Interviewer: How does one small domain satisfy a surface that is oily in one spot and carries both an acid and a base close by? That is the problem posed by this site on a putative pyridoxamine 5'-phosphate oxidase domain-containing protein from Candidatus Marsarchaeota group 2. The binder is a nanobody of 118 residues, and both chains are numbered sequentially from the first residue shown.
Target, possibly one domain of the full protein: MAQKWKYAETFTPPAPVVKAKLCGQSVNLLVDTGFSGGVLIPFWMFERMSLLSYLTPDEYYAVMADTRKIRLYTATGVLTLGSKKHTVNTHSSPYIDKKIVGRDFLKRFLLTLNGPKSQLIVNYPTTNHEAVVSSFRL
Starting nanobody: EVQLQESGGGLVQAGGSLRLSCAASGSTFRIFVMGWYRQAPGKQREVVAVIVKGLPPYYVDSVKGRFTISRDNAKNTVYLQMNSLKPEDTAVYYCNVKVKRGGTYDEWGKGTLVTVSS

Co-folded model of the target and the binder:
């Protein structure tokens, strides 16, 4: 089932924001295709969600405005979109004060940035095409 | 497998110091996180300090400036230097490592009791 949101007016100009639950807590995540990771959150949220107990060996970096790369803590988190739960690489650092979703998660979906309507659409890849083809071959 | 041996717990007066040690043996090349957790009576186990290769150490706010985590890679040993101890630091302290073996697995020490008297 597709998820749709109007762009968030808290940005100038308005920006595509995913409204979801991360580890059961509501979050607003800016779509950032420049970020290679999954979900990046401030460190106080990472601590509050007990994600230090779920660290993984994966190496992820954020690129700061001054072009420096910083290594991120990475843990396994759960992001809920509508009624569906997704395991997601969740990242943070004490130097980070951002709430973003990057390519490691976004790559799983058909993502539409409809500028004229200021609308973000997140579609699941269809599996019904294969089922229909199989039926015709029987 | 990774095996953990903790030492250094005990009874100390408030304001005192202790140094905890945790030696890892076995498949130690698979370890990517070492850390210390603690559990006080009637409370959930909480993270105290974590060390990850390539990252600054993490400390829970209540111990920042008083506790120092460090690692001796040659001995595969993690230390917790605990200074300016308070009665609130009284807990069983557990060594933890995270091991990469297809997935991520936790290995826990048996714990060492730290008692801080007022």
């Amino acid at each position: 089932m597709a998820q749709k949101w109007k762009y968030a007016e808290t940005f100038t100009p308005p920006a595509p924001v995913v409204k979801a639950k991360l580890c059961g807590q509501s979050v607003n995540l800016l779509v950032d295709t420049g970020f290679s990771g999954g979900v990046l959150i401030p460190f106080w949220m990472f601590e509050r969600m007990s994600l230090l107990s779920y660290l993984t060996p994966d190496e992820y970096y954020a690129v700061m405005a001054d072009t420096r790369k910083i290594r991120l803590y990475t843990a396994t988190g759960v992001l809920t979109l509508g009624s569906k739960k997704h395991t997601v690489n969740t990242h943070s650092s004490p130097y980070i004060d951002k709430k973003i979703v990057g390519r490691d998660f976004l790559k799983r979906f058909l993502l539409t940035l409809n500028g004229p309507k200021s609308q973000l659409i997140v579609n699941y890849p269809t599996t019904n095409h294969e089922a229909v083809v199989s039926s015709f071959r029987l | 497998e990774v095996q953990l041996q903790e030492s250094g717990g005990g009874l100390v007066q408030a304001g005192g110091s202790l140094r905890l040690s945790c030696a890892a043996s076995g498949s130690t090349f698979r370890i990517f996180v070492m850390g210390w957790y603690r559990q006080a009576p009637g409370k959930q186990r909480e993270v105290v300090a974590v060390i990850v290769k390539g990252l600054p150490p993490y400390y829970v706010d209540s111990v920042k400036g008083r506790f120092t985590i460090s690692r001796d890679n040659a001995k595969n040993t993690v230390y917790l230097q605990m200074n300016s101890l308070k009665p609130e630091d009284t807990a069983v302290y557990y060594c933890n490592v995270k091991v990469k073996r297809g997935g991520t697995y936790d290995e826990w020490g048996k714990g060492t009791l730290v008692t801080v008297s007022s």
What does each side bring to the contact?

Designer: The target offers oily or aromatic surface in Phe43, Leu52, Leu55, Pro57, Leu72 and Tyr73, with Glu47 as the acid and Arg71 as the base. On the binder, Phe32 and Val33 in CDR1 pack against the target's Leu55, and Phe32 also reaches Thr56 and Pro57. In CDR2, Leu55 lies against the target's Arg71, Leu72 and Tyr73, while Tyr58 packs on Phe43, Glu47 and Leu52 and hydrogen-bonds to Glu47. The backbones of Lys53 and Pro56 hydrogen-bond to the target's Arg71 and Tyr73. In CDR3, Lys98 hydrogen-bonds to the backbone of the target's Ser53, and Lys100 packs on Pro57. One awkward feature is the binder's Asp61, which sits near Glu47 with the same charge.

All of this, structures and binding effects alike, is computed; nothing here has been measured in an experiment.

Interviewer: Begin in CDR2. Rate p.Val52Arg/p.Leu55Val as a modification to the binder's binding.

Designer: Harmful, most likely, and by a large margin, so the template is unchanged. In the template, Val52 only grazes the target's Leu55, Arg71 and Tyr73, while Leu55 packs firmly on Arg71, Leu72 and Tyr73. With both swaps, the model no longer settles on a trustworthy placement. A likely reason is charge: Arg52 brings a second positive group close to the target's Arg71. The smaller Val55 may contribute too, and the pair can't be separated.

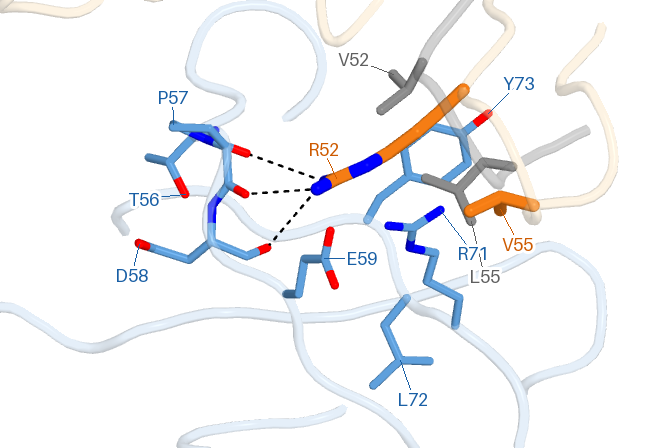
Close-up of p.Val52Arg/p.Leu55Val near the target's Arg71, Leu72 and Tyr73, with the old side chains in gray, the new ones in orange and the target in blue. These views use one predicted model apiece and draw its polar contacts as dashes; the text follows the consensus of the predictions, so the two can differ.

Interviewer: Following p.Val50Asp/p.Pro56Leu, also in CDR2, how does the binder compare with the running best in its binding to the target?

Designer: It is predicted to bind far worse than the reference, and the template stays. Val50 lightly touches the target's Leu55, and Pro56 holds Tyr73 through its backbone. Neither contact can be read in the variant, whose docking is uncertain. Asp50 probably hurts by putting a charge beside an oily leucine, though Leu56 may share the blame.

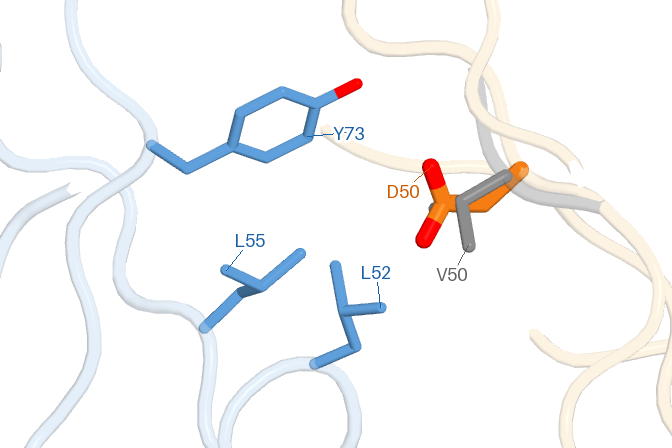
Close-up of p.Val50Asp, laid onto the earlier design's pose, near the target's Leu52, Leu55 and Tyr73.

Interviewer: Now CDR3. Say whether p.Lys100Leu/p.Asp106His raises binding.

Designer: It doesn't; predicted binding drops sharply, and the template is kept. Lys100 packs on the target's Pro57, and Asp106 just brushes Ser53. The variant has no reliable pose to compare. The contacts don't explain this one: leucine would seem a reasonable neighbor for a proline, and Asp106 has little contact to lose.

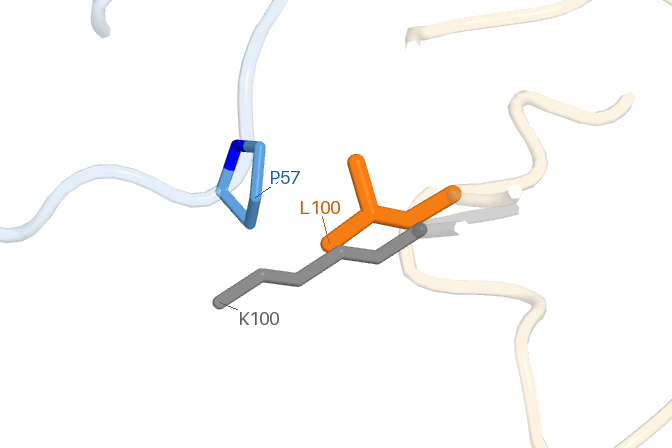
Close-up of p.Lys100Leu near the target's Pro57.

Interviewer: Would the p.Phe32Tyr/p.Val52Ala variant, with one swap in CDR1 and one in CDR2, bind the target weaker than the running best, or stronger?

Designer: Stronger, most likely, so both swaps enter the template. Tyr32 keeps the packing on the target's Leu55, Thr56 and Pro57 and adds a hydrogen bond to the backbone of Leu55. Ala52 gives up the faint touches Val52 had. Elsewhere, the binder's Pro56 now packs on Tyr73 and Pro94. The tyrosine's added polar group is a plausible source of the gain, but the swaps come together, so neither earns the credit alone.

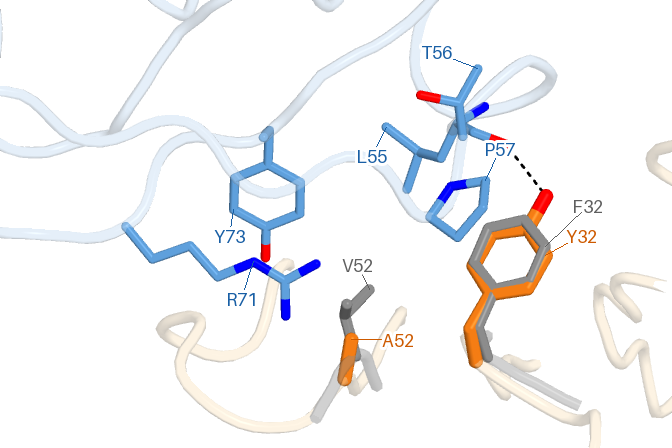
Close-up of p.Phe32Tyr/p.Val52Ala near the target's Leu55, Thr56, Pro57, Arg71 and Tyr73.

Interviewer: Back to CDR2. Rate p.Gly54Pro/p.Tyr58Arg as a modification to the binder's binding.

Designer: Harmful, most likely, and severely; neither swap is kept. Gly54 merely grazes the target's Arg71. Tyr58 does much more: it packs on Phe43, Glu47 and Leu52, hydrogen-bonds to Glu47, and also reaches Tyr73 through its backbone. Arg58 could in principle pair with the acid, but it has no aromatic ring to lay on the oily residues, which may be why the predicted placement falls apart. Pro54 could also be responsible.

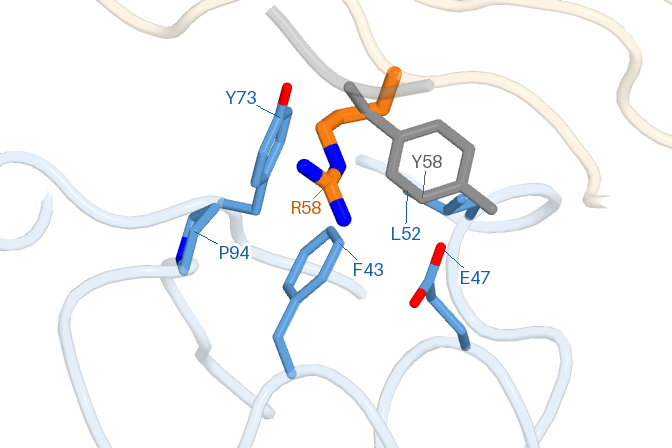
Close-up of p.Tyr58Arg near the target's Phe43, Glu47, Leu52, Tyr73 and Pro94.

Interviewer: Following p.Lys53Arg/p.Pro56Gly, two more CDR2 swaps, how does the binder compare with the running best in its binding to the target?

Designer: It is expected to bind much worse than the reference, and the template stands. Lys53 hydrogen-bonds to the target's Arg71 through its backbone. Pro56 does the same with Tyr73, and its side chain packs on Tyr73, Pro94 and Tyr95. Gly56 has no side chain to fill that space, a likely cause of the lost pose. Arg53 keeps the positive charge, but its share of the damage is unknown.

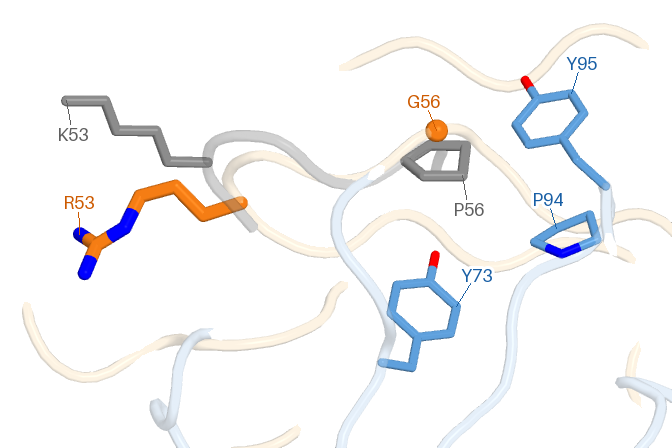
Close-up of p.Lys53Arg/p.Pro56Gly near the target's Tyr73, Pro94 and Tyr95.

Interviewer: Say whether p.Tyr58Asp/p.Thr104Asp, in CDR2 and CDR3, raises binding.

Designer: It doesn't; the prediction is a steep loss, and the template is untouched. Tyr58 has the same contacts as before, and Thr104 packs on the target's Pro57. With two aspartates in their place, no dependable arrangement emerges. Asp58 would set a negative charge against the target's Glu47, so repulsion is a fair inference. How much Asp104 adds can't be told.

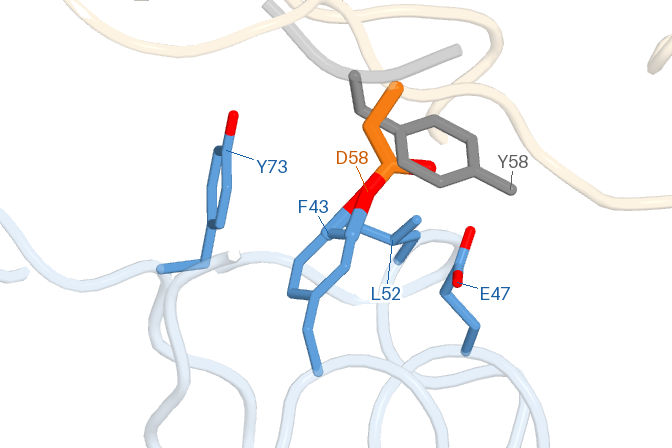
Close-up of p.Tyr58Asp near the target's Phe43, Glu47, Leu52 and Tyr73.

Interviewer: A single swap in CDR1 next. Would the p.Val33Ala variant bind the target weaker than the running best, or stronger?

Designer: Stronger, most likely, and Ala33 joins the template. On its own contact the swap looks like a loss: Val33 packs on the target's Leu55, and Ala33 only skims it. Elsewhere, though, the binder's framework residue Tyr37 gains a hydrogen bond to the target's Ser53. Perhaps the smaller side chain leaves room for the binder to settle slightly differently. Since nothing else changes, the predicted gain belongs to this swap.

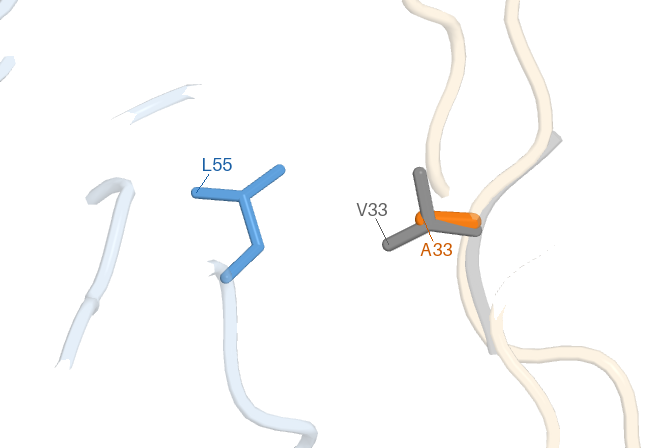
Close-up of p.Val33Ala near the target's Leu55.

Interviewer: Rate p.Lys98Met, in CDR3, as a modification to the binder's binding.

Designer: Harmful, most likely, and heavily so; Lys98 remains in the template. It hydrogen-bonds to the backbone of the target's Ser53 and packs on Ser53 and Leu55. Methionine is also long and flexible, but it can't supply the lysine's charged, hydrogen-bonding end. That missing polar group probably explains why the model loses its confident pose, and as a lone swap this is a clean test.

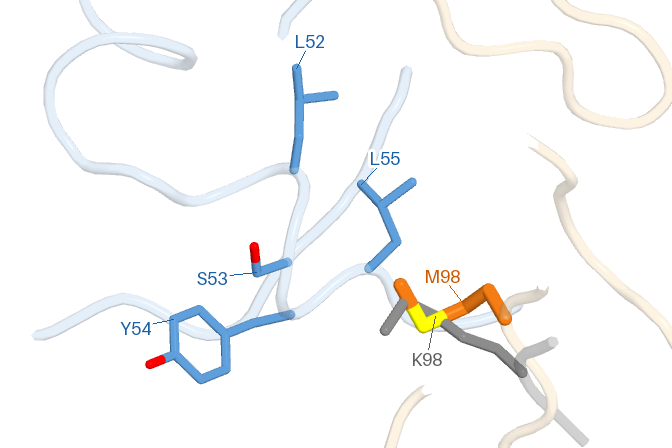
Close-up of p.Lys98Met near the target's Leu52, Ser53, Tyr54 and Leu55.

Interviewer: Following p.Met34Ala/p.Pro57Leu, in CDR1 and CDR2, how does the binder compare with the running best in its binding to the target?

Designer: It is predicted to bind better than the reference, so both swaps carry forward. The contacts don't say why. Position 34 has no steady contact with the target before or after, and position 57 grazes Tyr73 either way. The binder's Lys100 even stops packing on the target's Pro57. The benefit may lie within the nanobody itself, but that is a guess, and the two swaps can't be told apart.

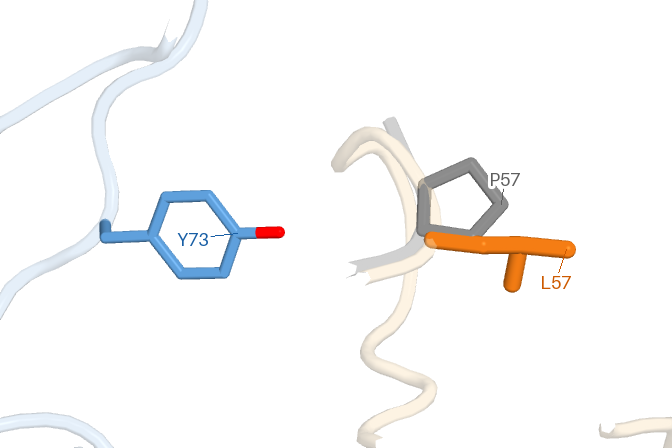
Close-up of p.Pro57Leu near the target's Tyr73.

Interviewer: Say whether p.Lys53Gln/p.Gly54Arg, side by side in CDR2, raises binding.

Designer: It doesn't; it is modelled as lowering it a great deal, and the template holds. Lys53 bonds to the target's Arg71 through its backbone, and Gly54 lies lightly against the same arginine. Arg54 would press a like charge toward it, a reasonable explanation for the missing pose. Gln53 can't be cleared, because it is never tried alone.

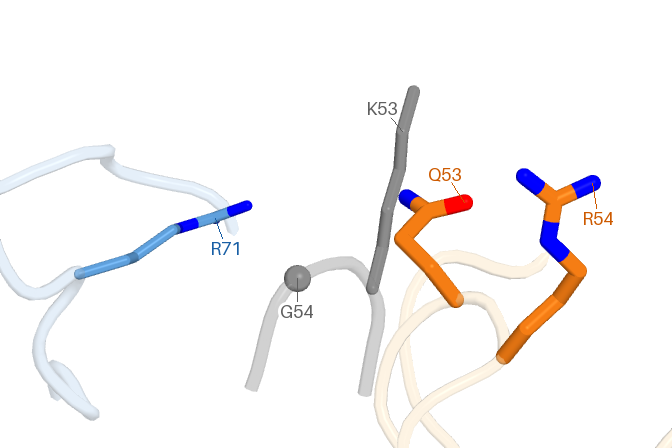
Close-up of p.Lys53Gln/p.Gly54Arg, laid onto the earlier design's pose, near the target's Arg71.

Interviewer: Would the p.Tyr32Arg variant, changed only in CDR1, bind the target weaker than the running best, or stronger?

Designer: Weaker, most likely, though without the collapse seen in some other variants. Tyr32 stays. Arg32 still hydrogen-bonds to the backbone of the target's Leu55, but the packing on Thr56 and Pro57 disappears, plausibly because arginine lacks the flat ring. The whole pose shifts as well. Tyr37 trades its bond to Ser53 for one to Glu47, while the binder's Val47 and Val50 pick up packing on Glu47 and Phe43. In exchange, Lys53 loses its backbone bond to Arg71, and Tyr58 loses its bond to Glu47.

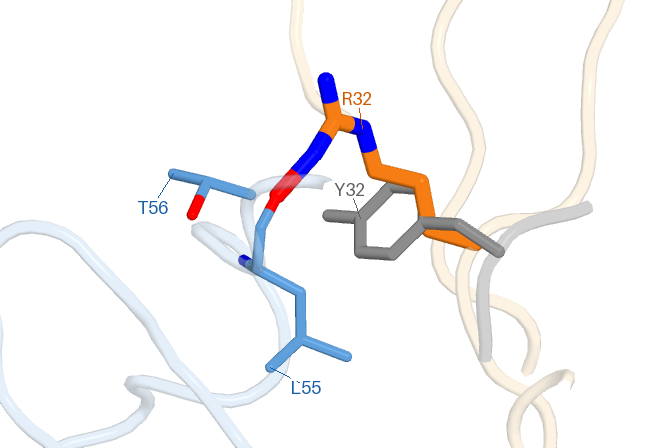
Close-up of p.Tyr32Arg, with the old binder laid onto the new pose, near the target's Leu55 and Thr56.

Interviewer: Rate p.Pro56Ala/p.Tyr58Arg, both in CDR2, as a modification to the binder's binding.

Designer: Harmful, most likely, with a large predicted loss, and neither swap is adopted. Pro56 packs on the target's Tyr73, Pro94 and Tyr95 and bonds to Tyr73 through its backbone. Tyr58 covers Phe43, Glu47 and Leu52. The variant shows no convincing placement. Both replacements probably give up packing, since alanine is smaller than proline and arginine has no ring, but their effects are tangled.

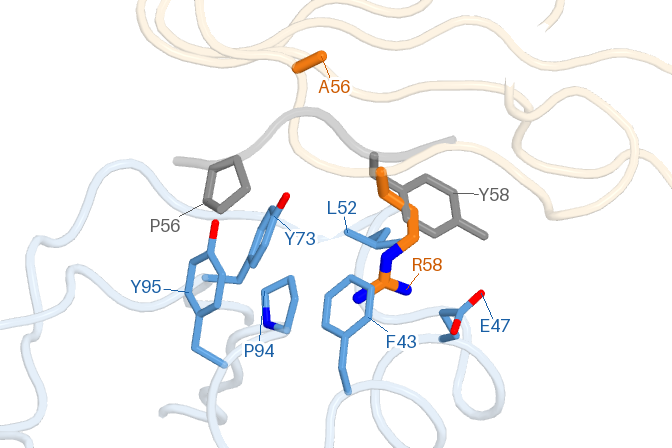
Close-up of p.Pro56Ala/p.Tyr58Arg, laid onto the earlier design's pose, near the target's Phe43, Glu47, Leu52, Tyr73, Pro94 and Tyr95.

Interviewer: Following p.Tyr32Phe/p.Leu57Ile, in CDR1 and CDR2, how does the binder compare with the running best in its binding to the target?

Designer: It is predicted to bind worse than the reference, and the template keeps Tyr32 and Leu57. Phe32 packs on the target's Leu55, Thr56 and Pro57, but the hydrogen bond to the backbone of Leu55 is gone, as expected for a ring without a hydroxyl. Ile57 grazes Tyr73 just as Leu57 does. Thr104 also loses its packing on Pro57. The missing hydroxyl is the likelier cause, though Ile57 isn't ruled out.

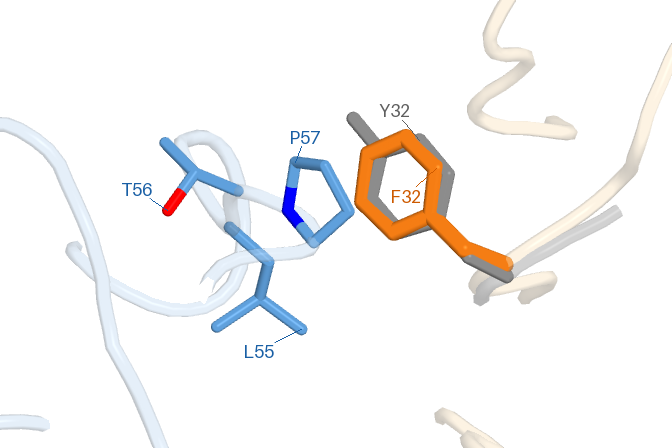
Close-up of p.Tyr32Phe near the target's Leu55, Thr56 and Pro57.

Interviewer: Say whether p.Val50Ile, alone in CDR2, raises binding.

Designer: It doesn't; predicted binding is flat, and the template keeps Val50. Valine lightly touches the target's Leu55, and the slightly larger isoleucine adds an equally light touch on Leu52. Both are oily, so a small change in size may simply matter little here.

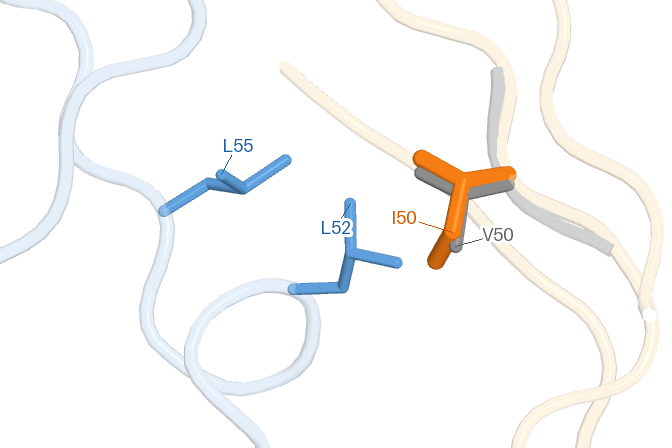
Close-up of p.Val50Ile near the target's Leu52 and Leu55.

Interviewer: Would the p.Gly54Thr/p.Tyr58Phe variant, again in CDR2, bind the target weaker than the running best, or stronger?

Designer: Much weaker, most likely, so the template is unchanged. Phe58 retains an aromatic ring but can't make Tyr58's hydrogen bond to the target's Glu47, which may be part of the problem. Thr54 adds bulk where glycine lies close to Arg71. With no confident pose for the variant, the two effects can't be divided.

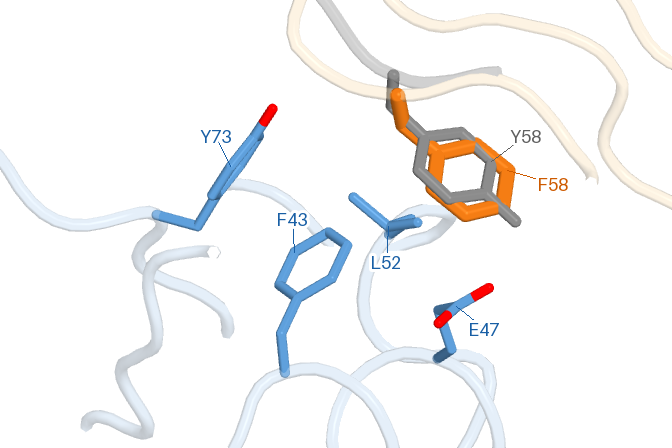
Close-up of p.Tyr58Phe, laid onto the earlier design's pose, near the target's Phe43, Glu47, Leu52 and Tyr73.

Interviewer: Which design stands at the end?

Designer: The template carrying Tyr32, Ala33, Ala34, Ala52 and Leu57. It is predicted to bind far better than the starting nanobody, with a confident modelled interface.
Final design: EVQLQESGGGLVQAGGSLRLSCAASGSTFRIYAAGWYRQAPGKQREVVAVIAKGLPLYYVDSVKGRFTISRDNAKNTVYLQMNSLKPEDTAVYYCNVKVKRGGTYDEWGKGTLVTVSS

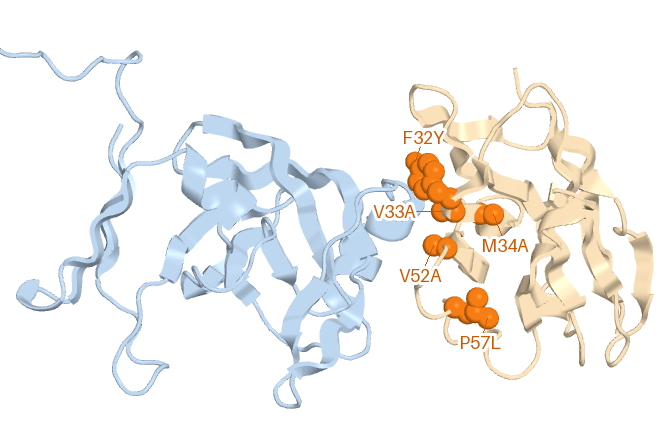
The whole final complex, with the target in pale blue, the binder in pale orange and the side chains that differ from the start as orange spheres.

Interviewer: So what does this target want from a binder?

Designer: The predictions favor an aromatic side chain with a hydroxyl at two binder positions. Tyr58 covers the target's Phe43 and Leu52 while bonding to Glu47. Arginine, aspartate and phenylalanine all fare far worse there, though always alongside another swap. Tyr32 combines packing on Thr56 and Pro57 with a bond to the backbone of Leu55. Arginine alone is worse, and so is phenylalanine, paired with Ile57.

CDR3 needs a long, positively charged side chain at Lys98 to reach the backbone of Ser53; methionine alone costs a great deal. In CDR2, Pro56 packs against Tyr73, Pro94 and Tyr95, and leucine, glycine and alanine all come out far worse in its place, again in company. Leu55 packs on Arg71, Leu72 and Tyr73, and its one replacement, valine, fails beside Arg52. Lys53 and Gly54 look best left alone, though no swap there is tested singly.

Small side chains suit some spots: Ala33 helps by itself, while Ala34 and Ala52 arrive in favorable pairs. Position 50 accepts valine or isoleucine equally.

What to avoid, more tentatively, is added positive charge near the target's Arg71, negative charge near Glu47, and a charge set against the oily Leu55 without a polar partner. Lys98 shows the exception: it packs on that leucine while its polar end bonds to the backbone next door.